Researcher: The target is mannose-6-phosphate isomerase from Arthrobacter, and the binder is a 64-residue minibinder.

Target sequence: MLTPHLYDTVPTVSQRGTLTAARGPGLLIDWDPADIPDALDRLAEQHPEHFTGPDALPQHPVPFRMRLLDAGAPPPILIHPSVEQAQAGFIREQARGVPMGAGNRNYKDCHAKVEVAVAVSPVSVLSGERNPATLREVAEGLDLPWLRSFVTFQHESPSHAVLRMTRDEQQRALRETNFAVDRATNPTGAVADTVATVRRLRELFPGDRGILYAVCMNHIHLEPGQAMVTPAGCLHTYVSGQAVVLMSISENSLRVGLTRDYVDTGELQQVLREDQPTPAPLPVIPVDGFQDRIPLWSEDLHLGRAVLDDTEETVQLGRFAIVLSAKGRAEITVGGTTTPVSEGCRVLYLGDPAQARVRGPAQLFIATRR

Starting binder: DILQIAEAAAKEAKEEGDEELLRLVLTFIKLFEDDDDEDEFEKYFKVFFKIFKEWRRFRRRRRR

Computed backbone of the complex, before any changes:
């Protein structure tokens, strides 16, 4: 008979997982098998039935990771490859002897990386490419020569056109963009979004070509509790706000901009899709008066968002669960044991499926495998 | 010869109803057919087949 367990944040495993010390602009509060290798390896040896399944990776007994993202320092603009691109790319790079740790290694496993973000505060997301009407609105509203040229004379997507720019063309486009943004007065709509984004990004990443991509990307504003995913082959990043991010276990991401790290423009030419649809927030499903369910990439996985006051509520835990407090402090009780979940902290549950009692005030995220 | 082995692996994965394993094999076949660098083909196969055997053993354990 398995005894239900709640594992607090393991205090000796990862300094990146230290919640109070890790909070700040650009810091992610994350719980990851790589951050707790010995503890999770022991648990996986003792309870292999909780670490295997359709979505478990052979080298990663945990089916997902969950972290708190603070876009006070925006992450790079990234693209996730499709599963087919990851498999082909991994085979190629392994066959060619590219070291796994090399800065130019693009594919580290054969799996797609899927990422679902749920807003904790208001969040500004850049995701996919703006449609032609919106690009024309921005080009005209800012009187922006390089973008007007793309909309008028180019037959490829603006993102591919930016990718093909020479260094001189990039610098000219950046100067034009800075000039246009500096003289903008009372902008509205997509123009206002663009001005605000460029002003923020140029302070953080002066001269970075990622600013040109950002002009071409959809600007999505999420309210707390709204969720979103960007499809494979589409550009994405987060430019402000706090979100909880649930990710599949994969290291496969290609950097595009807003970074000093290596960018493989040749590989980007293959992975970047020309038809990048305008994303919409995911249909979040109310469960009861305090919980919502966020759709995920697998029916075996469940993500819930619980907004708690100081009354006791009941939540369901599967055989493997991660509980994160994005705001406030909660207590969670399973099998007669009460464990605190401090703001920014994660706790791990490993045991038989169980009811847990929770009490806030807090905003909890509960990720579990059935 | 390499292509014959891969096609047999695809048939086996399909007969077992293992869609993820079948996708891996079909991805390798496409990589083999699309890549013009014949010097890379044996290296690609060695990597692919190691992954294929590992995945097949793992999936067969779960079916028992």
């Amino acid at each position: 008979m398995l005894t239900p367990h709640l594992y607090d944040t393991v205090p000796t495993v990862s300094q990146r997982g230290t919640l109070t010390a890790a909070r700040g602009p650009g810091l992610l509060i994350d719980w990851d098998p790589a951050d707790i290798p010995d503890a999770l390896d022991r648990l996986a040896e003792q309870h292999p039935e909780h670490f295997t399944g359709p979505d478990a990776l052979p080298q990663h007994p945990v089916p997902f990771r969950m972290r708190l993202l603070d876009a006070g320092a925006p992450p790079p603009i990234l693209i996730h490859p499709s599963v087919e691109q990851a498999q082909a790319g991994f085979i190629r790079e392994q066959a060619r002897g590219v070291p796994m740790g090399a800065g130019n290694r693009n594919y580290k496993d054969c799996h797609a990386k899927v990422e679902v973000a749920v807003a904790v505060s208001p969040v500004s997301v850049l995701s996919g490419e703006r449609n032609p009407a919106t690009l024309r609105e921005v080009a005209e509203g800012l009187d922006l020569p390089w973008l007007r040229s793309f909309v008028t004379f180019q037959h490829e997507s603006p993102s591919h056109a930016v990718l093909r720019m020479t260094r001189d063309e990039q610098q000219r486009a950046l100067r034009e963009t800075n000039f246009a943004v500096d003289r903008a007065t009372n902008p509205t709509g997509a123009v206002a979004d663009t001005v605000a984004t460029v002003r923020r990004l140029r302070e953080l990443f002066p001269g970075d070509r990622g600013i040109l991509y950002a002009v071409c990307m959809n600007h999505i504003h999420l309210e707390p509790g709204q969720a979103m995913v960007t499809p494979a082959g589409c550009l994405h990043t987060y430019v402000s706000g706090q979100a909880v991010v649930l990710m599949s276990i994969s290291e496969n991401s290609l950097r595009v901009g807003l970074t000093r790290d290596y960018v493989d423009t040749g590989e980007l030419q293959q992975v970047l899709r020309e038809d990048q649809p305008t994303p919409a927030p995911l249909p979040v499903i109310p469960v009861d008066g305090f919980q919502d369910r966020i759709p995920l990439w697998s029916e075996d996985l469940h993500l819930g968002r619980a907004v708690l006051d100081d009354t006791e509520e009941t939540v369901q835990l599967g055989r493997f669960a991660i509980v994160l407090s994005a705001k406030g402090r909660a207590e969670i009780t399973v099998g007669g044991t009460t464990t605190p979940v401090s703001e920014g902290c994660r706790v791990l549950y490993l045991g038989d499926p169980a009811q847990a009692r929770v009490r806030g005030p807090a905003q909890l995220f509960i990720a579990t495998r059935r | 010869d390499i292509l014959q082995i891969a096609e047999a692996a695809a048939k086996e994965a399909k007969e077992e109803g293992d869609e993820e394993l079948l996708r891996l094999v079909l991805t390798f076949i496409k990589l083999f057919e699309d890549d013009d660098d014949e010097d890379e083909f044996e290296k690609y196969f060695k990597v692919f087949f190691k992954i294929f055997k590992e995945w097949r053993r793992f999936r067969r354990r779960r079916r028992r």

Where does the binder sit?

Modeller: Its second and third helices lie against a helical stretch of the target, from Val83 to Arg96, and reach nearby loops. All the structures and binding outcomes here are computed, and none has been checked by experiment. Each trial makes one substitution in the binder and is compared with the reference, the best design so far.

Researcher: What does L31Y do?

Modeller: It is strongly disfavored by the calculation. Leu31, in binder helix 2, rests against target Ile91, whereas the tyrosine variant has no reliable placement. The larger, more polar ring may fit poorly there.

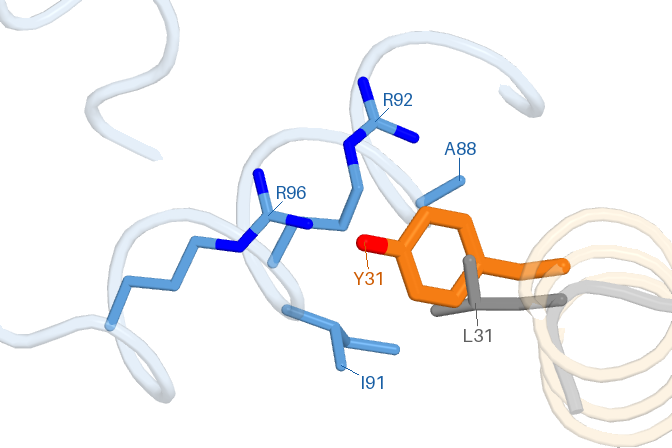
L31Y is overlaid on the reference pose, with the old side chain gray, the new one orange and target Ala88, Ile91, Arg92 and Arg96 blue. Throughout, dashed lines are the polar contacts of just the one model drawn; the description keeps to bonds found in a majority of the models.

Researcher: And F48Y?

Modeller: It is predicted to diminish binding greatly. Phe48, in binder helix 3, only grazes target Ile91, yet adding a hydroxyl leaves the pose uncertain. That slight contact does not explain the loss.

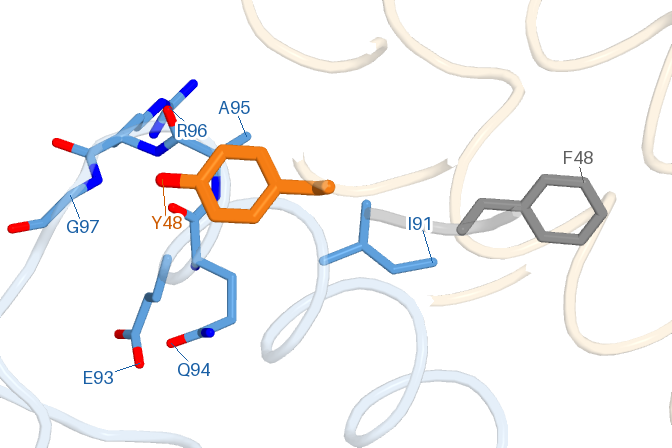
F48Y is overlaid on the reference pose near target Ile91, Gln94 and Ala95.

Researcher: What about W55Y?

Modeller: The variant is expected to be a much weaker binder. Trp55, in binder helix 3, lies against target loop residues Cys110 and His111. Tyrosine yields no dependable pose, perhaps because its single ring covers less of the loop.

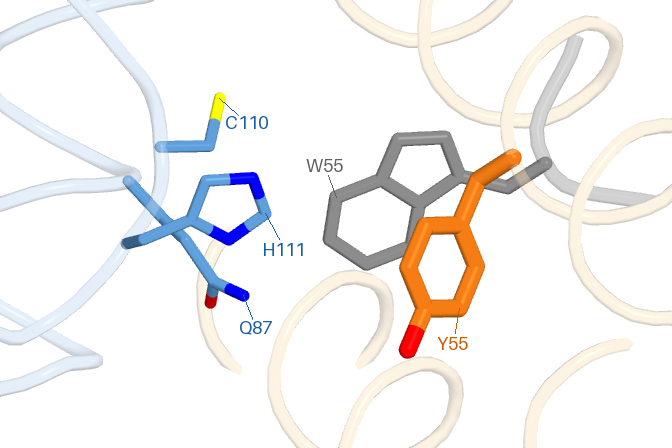
W55Y is shown with target Gln87, Cys110 and His111.

Researcher: How does V47A fare?

Modeller: It is predicted to bind far more weakly. Val47, in binder helix 3, nestles among target Ile91, Gln94 and Ala95. The alanine variant cannot be placed confidently, and losing two methyl groups plausibly leaves a gap.

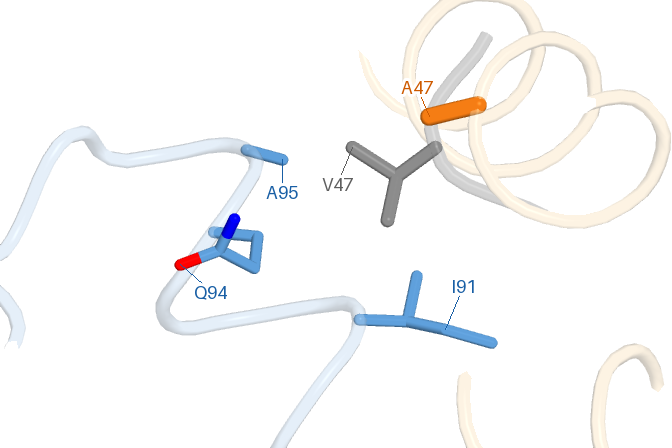
V47A is overlaid on the reference pose beside target Ile91, Gln94 and Ala95.

Researcher: What happens with R23M?

Modeller: The calculation strongly disfavors it. Arg23, in binder helix 2, touches target Val83 and forms a salt bridge with target Glu84. Methionine is long but uncharged, and no clear pose emerges, suggesting that the charge pairing matters.

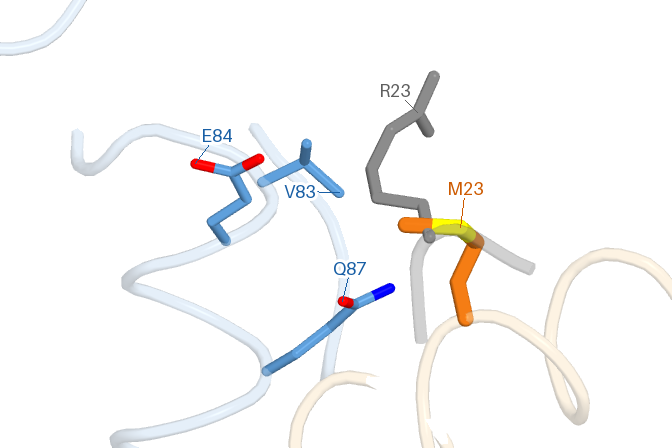
R23M is shown with target Val83, Glu84 and Gln87.

Researcher: And I51A?

Modeller: A much weaker binder is expected. Ile51, in binder helix 3, spans target Phe90 and Cys110. With alanine the placement is unreliable, probably because a methyl group cannot fill that hydrophobic space.

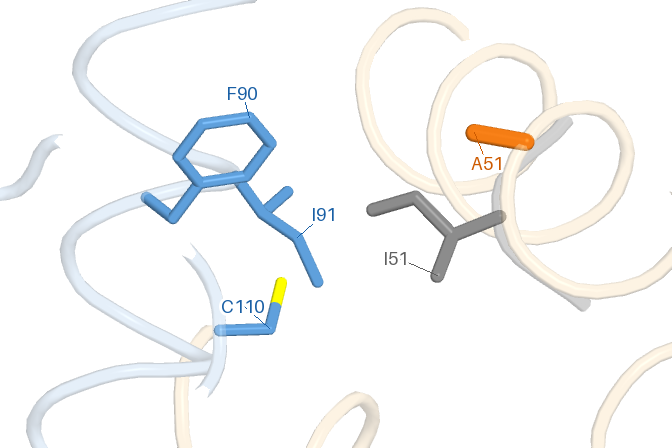
I51A is overlaid on the reference pose near target Phe90, Ile91 and Cys110.

Researcher: What does Y44S do?

Modeller: It is predicted to diminish binding sharply. Tyr44, in binder helix 3, covers target Ile91, Arg92 and Ala95 and hydrogen-bonds to target Arg96. Serine gives no trustworthy pose. It keeps a hydroxyl but presumably lacks the necessary surface and reach.

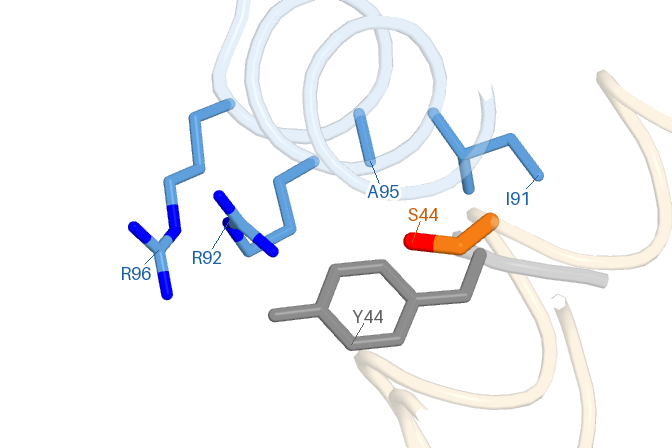
Y44S is overlaid on the reference pose beside target Ile91, Arg92, Ala95 and Arg96.

Researcher: How about L31F?

Modeller: It is strongly disfavored by the calculation. Binder Leu31's contact with target Ile91 again gives way to an uncertain pose. Phenylalanine has no hydroxyl, so bulk or shape is the likelier problem for both rings.

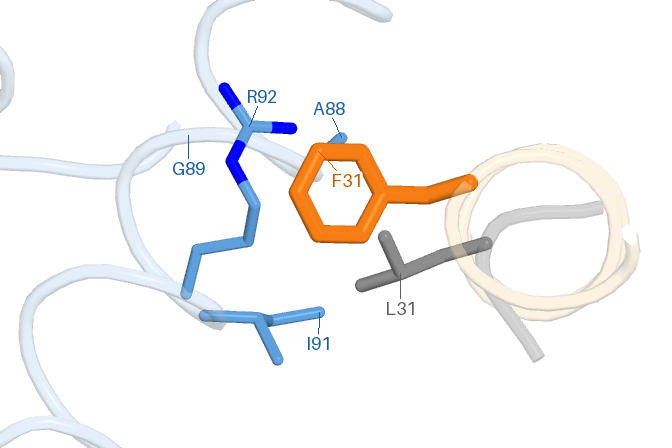
L31F is overlaid on the reference pose near target Ala88, Ile91 and Arg92.

Researcher: What happens with F41Q?

Modeller: It is predicted to boost binding, and this variant replaces the starting design as the reference. Neither side chain at this helix 3 position keeps in contact with the target, and binder Tyr44 loses its hydrogen bond to target Arg96. The contacts do not explain the gain.

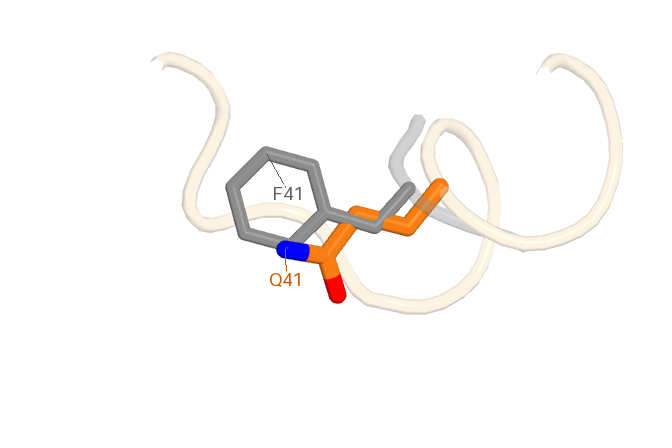
F41Q is shown with no target residue close enough to draw.

Researcher: And K43I?

Modeller: The variant is predicted to bind much more weakly. Lysine and isoleucine both meet target Ala95 from binder helix 3, so the contacts offer no explanation. Losing the positive charge or adding a branch near the backbone might be responsible.

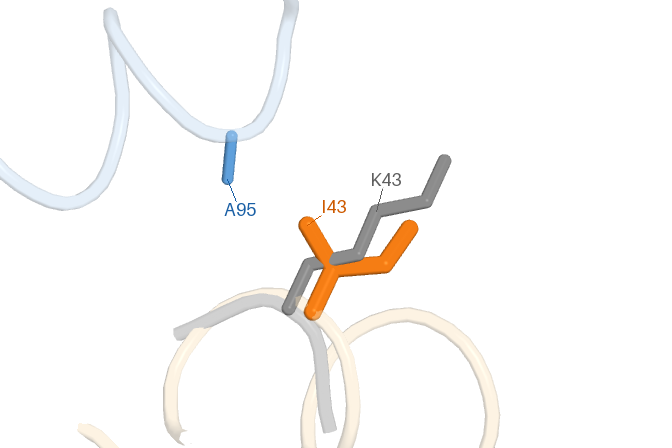
K43I is shown with target Ala95.

Researcher: What about L24G?

Modeller: The calculation disfavors it heavily. Leu24, in binder helix 2, leans on target Gln87, while the glycine variant has no convincing placement. Glycine removes the side chain and may also loosen the helix.

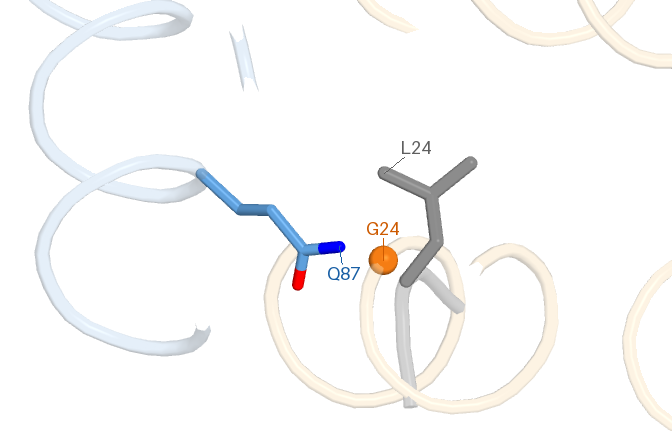
L24G is shown with target Gln87.

Researcher: How does L31W fare?

Modeller: It is expected to be a far weaker binder. In the current reference, binder Leu31 touches target Ala88 and Ile91. Tryptophan, like both smaller aromatics, leaves the pose unresolved, consistent with limited room against the target helix.

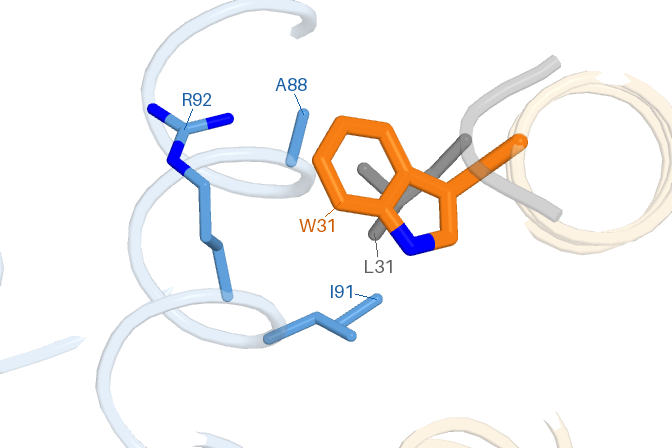
L31W is shown with target Ala88, Ile91 and Arg92.

Researcher: What does K43R do?

Modeller: This variant is predicted to bind more tightly, making F41Q+K43R the reference. Arginine touches target Ala95 just as lysine does, so the contacts leave the gain unexplained. Taken with the isoleucine trial, it suggests that a long, positive side chain suits this position, with arginine's broader tip perhaps fitting better.

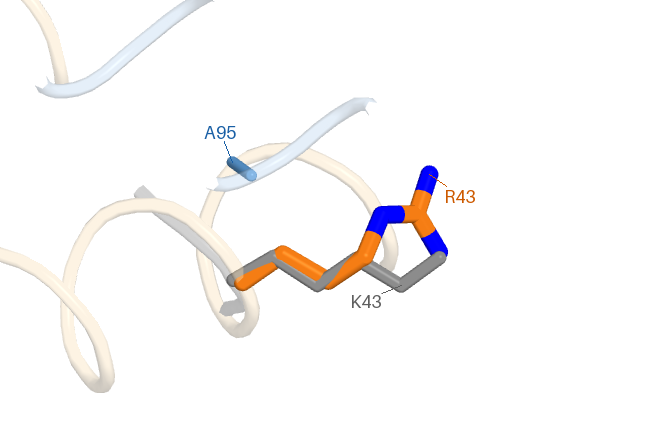
K43R is shown with target Ala95.

Researcher: And E54Y?

Modeller: It is predicted to diminish binding greatly. Glu54, in binder helix 3, sits against target Pro58. Tyrosine meets target Leu57 instead, and binder Leu31 gains contact with target Ala88. These new contacts apparently cannot make up for losing glutamate's charge or its fit against the loop.

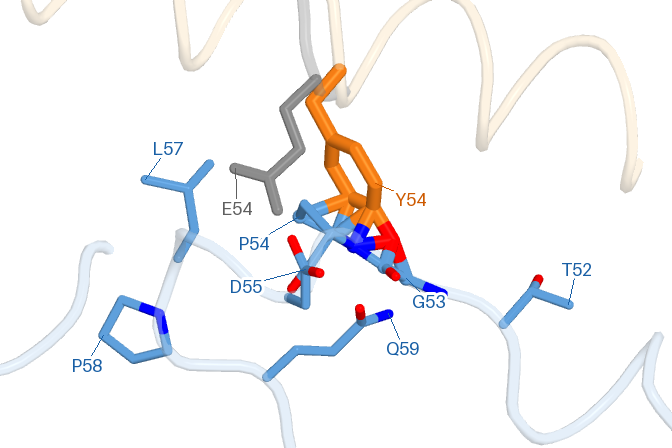
E54Y is shown with target residues including Leu57, Pro58 and Gln59.

Researcher: How about F58L?

Modeller: Predicted binding is about the same, so the reference stays. Phe58, in binder helix 3, covers target Ala56, Leu57 and Pro58, while leucine only brushes that proline. The ring's broader contact seems to add little.

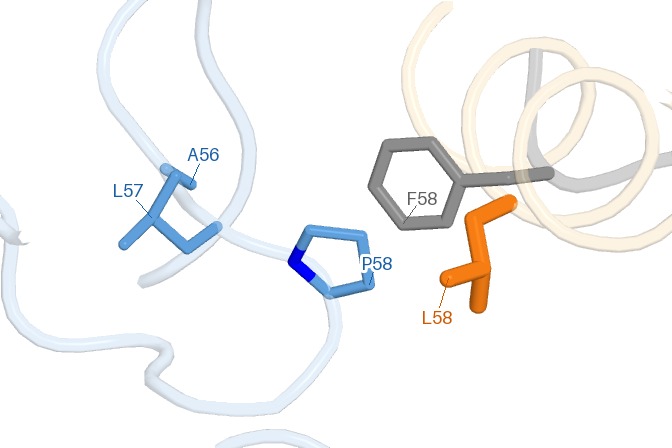
F58L is shown with target Ala56, Leu57 and Pro58.

Researcher: What happens with I51L?

Modeller: It is disfavored by the calculation. In this reference, binder Ile51 contacts target Phe90, while leucine reaches both Phe90 and Cys110 of the target. Touching more residues need not mean fitting better, and the alanine and leucine trials together suggest that isoleucine's size and shape both matter.

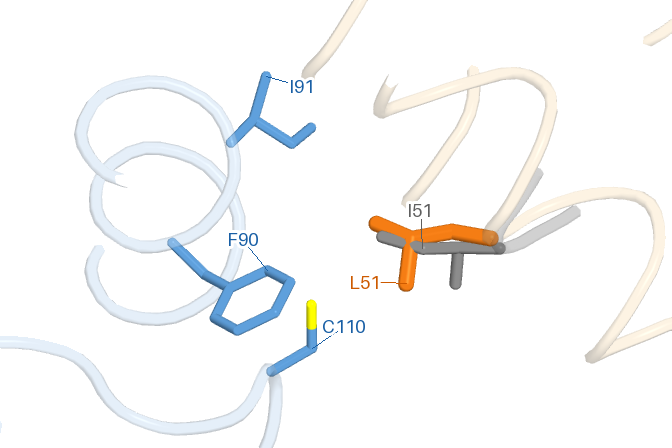
I51L is shown with target Phe90, Ile91 and Cys110.

Researcher: And E54L?

Modeller: A weaker binder is expected. Binder Glu54's contact with target Pro58 disappears, and leucine finds no lasting replacement. Both uncharged substitutions lose that contact, so glutamate's charge or flexibility may help it sit by the loop.

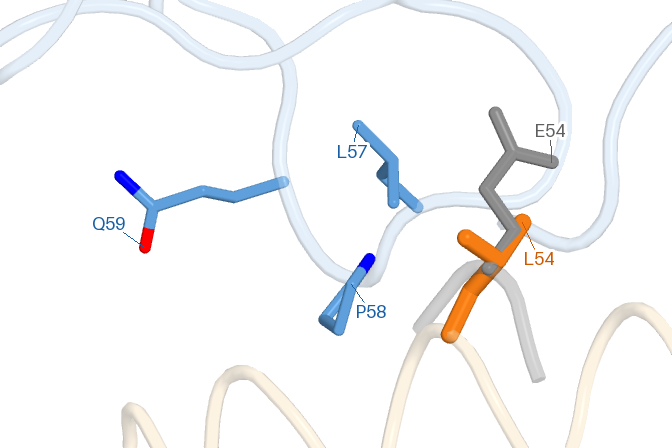
E54L is shown with target Leu57, Pro58 and Gln59.

Researcher: Which design is best overall?

Modeller: F41Q+K43R, which is predicted to bind far more tightly than the start. Its interface is confidently modelled and includes a salt bridge from binder Glu40 to target Arg96.

Final sequence: DILQIAEAAAKEAKEEGDEELLRLVLTFIKLFEDDDDEDEQERYFKVFFKIFKEWRRFRRRRRR

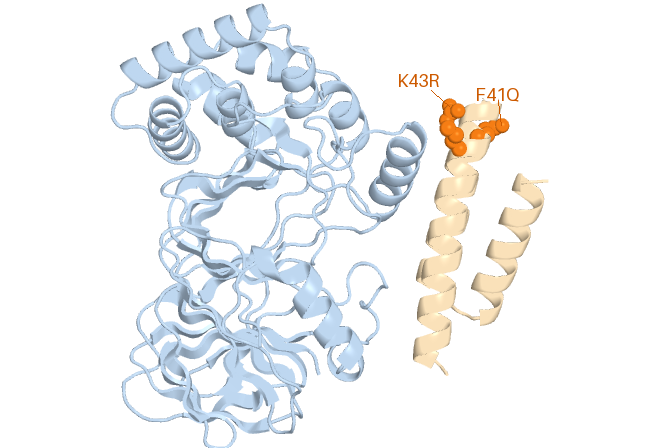
The final complex is shown with the target pale blue, the binder pale orange and the F41Q+K43R side chains as orange spheres.

Researcher: What does this target want from a binder?

Modeller: The predictions favor closely fitted hydrophobic side chains around target Phe90, Ile91 and Ala95, supplied by binder Leu31, Tyr44, Val47 and Ile51. Around that patch, they favor binder Arg23 pairing with target Glu84, binder Leu24 against target Gln87, and the broad ring of binder Trp55 over target Cys110 and His111. Binder Thr27 and Glu40 add polar contacts, though no trial tests them.

Elsewhere on the binder, the predictions prefer glutamine at 41, arginine at 43, phenylalanine at 48 and glutamate at 54, while 58 tolerates leucine. They argue against aromatics at 31, smaller side chains at 24, 44, 47, 51 or 55, leucine at 51, tyrosine at 48, and hydrophobic replacements for the charges at 23, 43 and 54.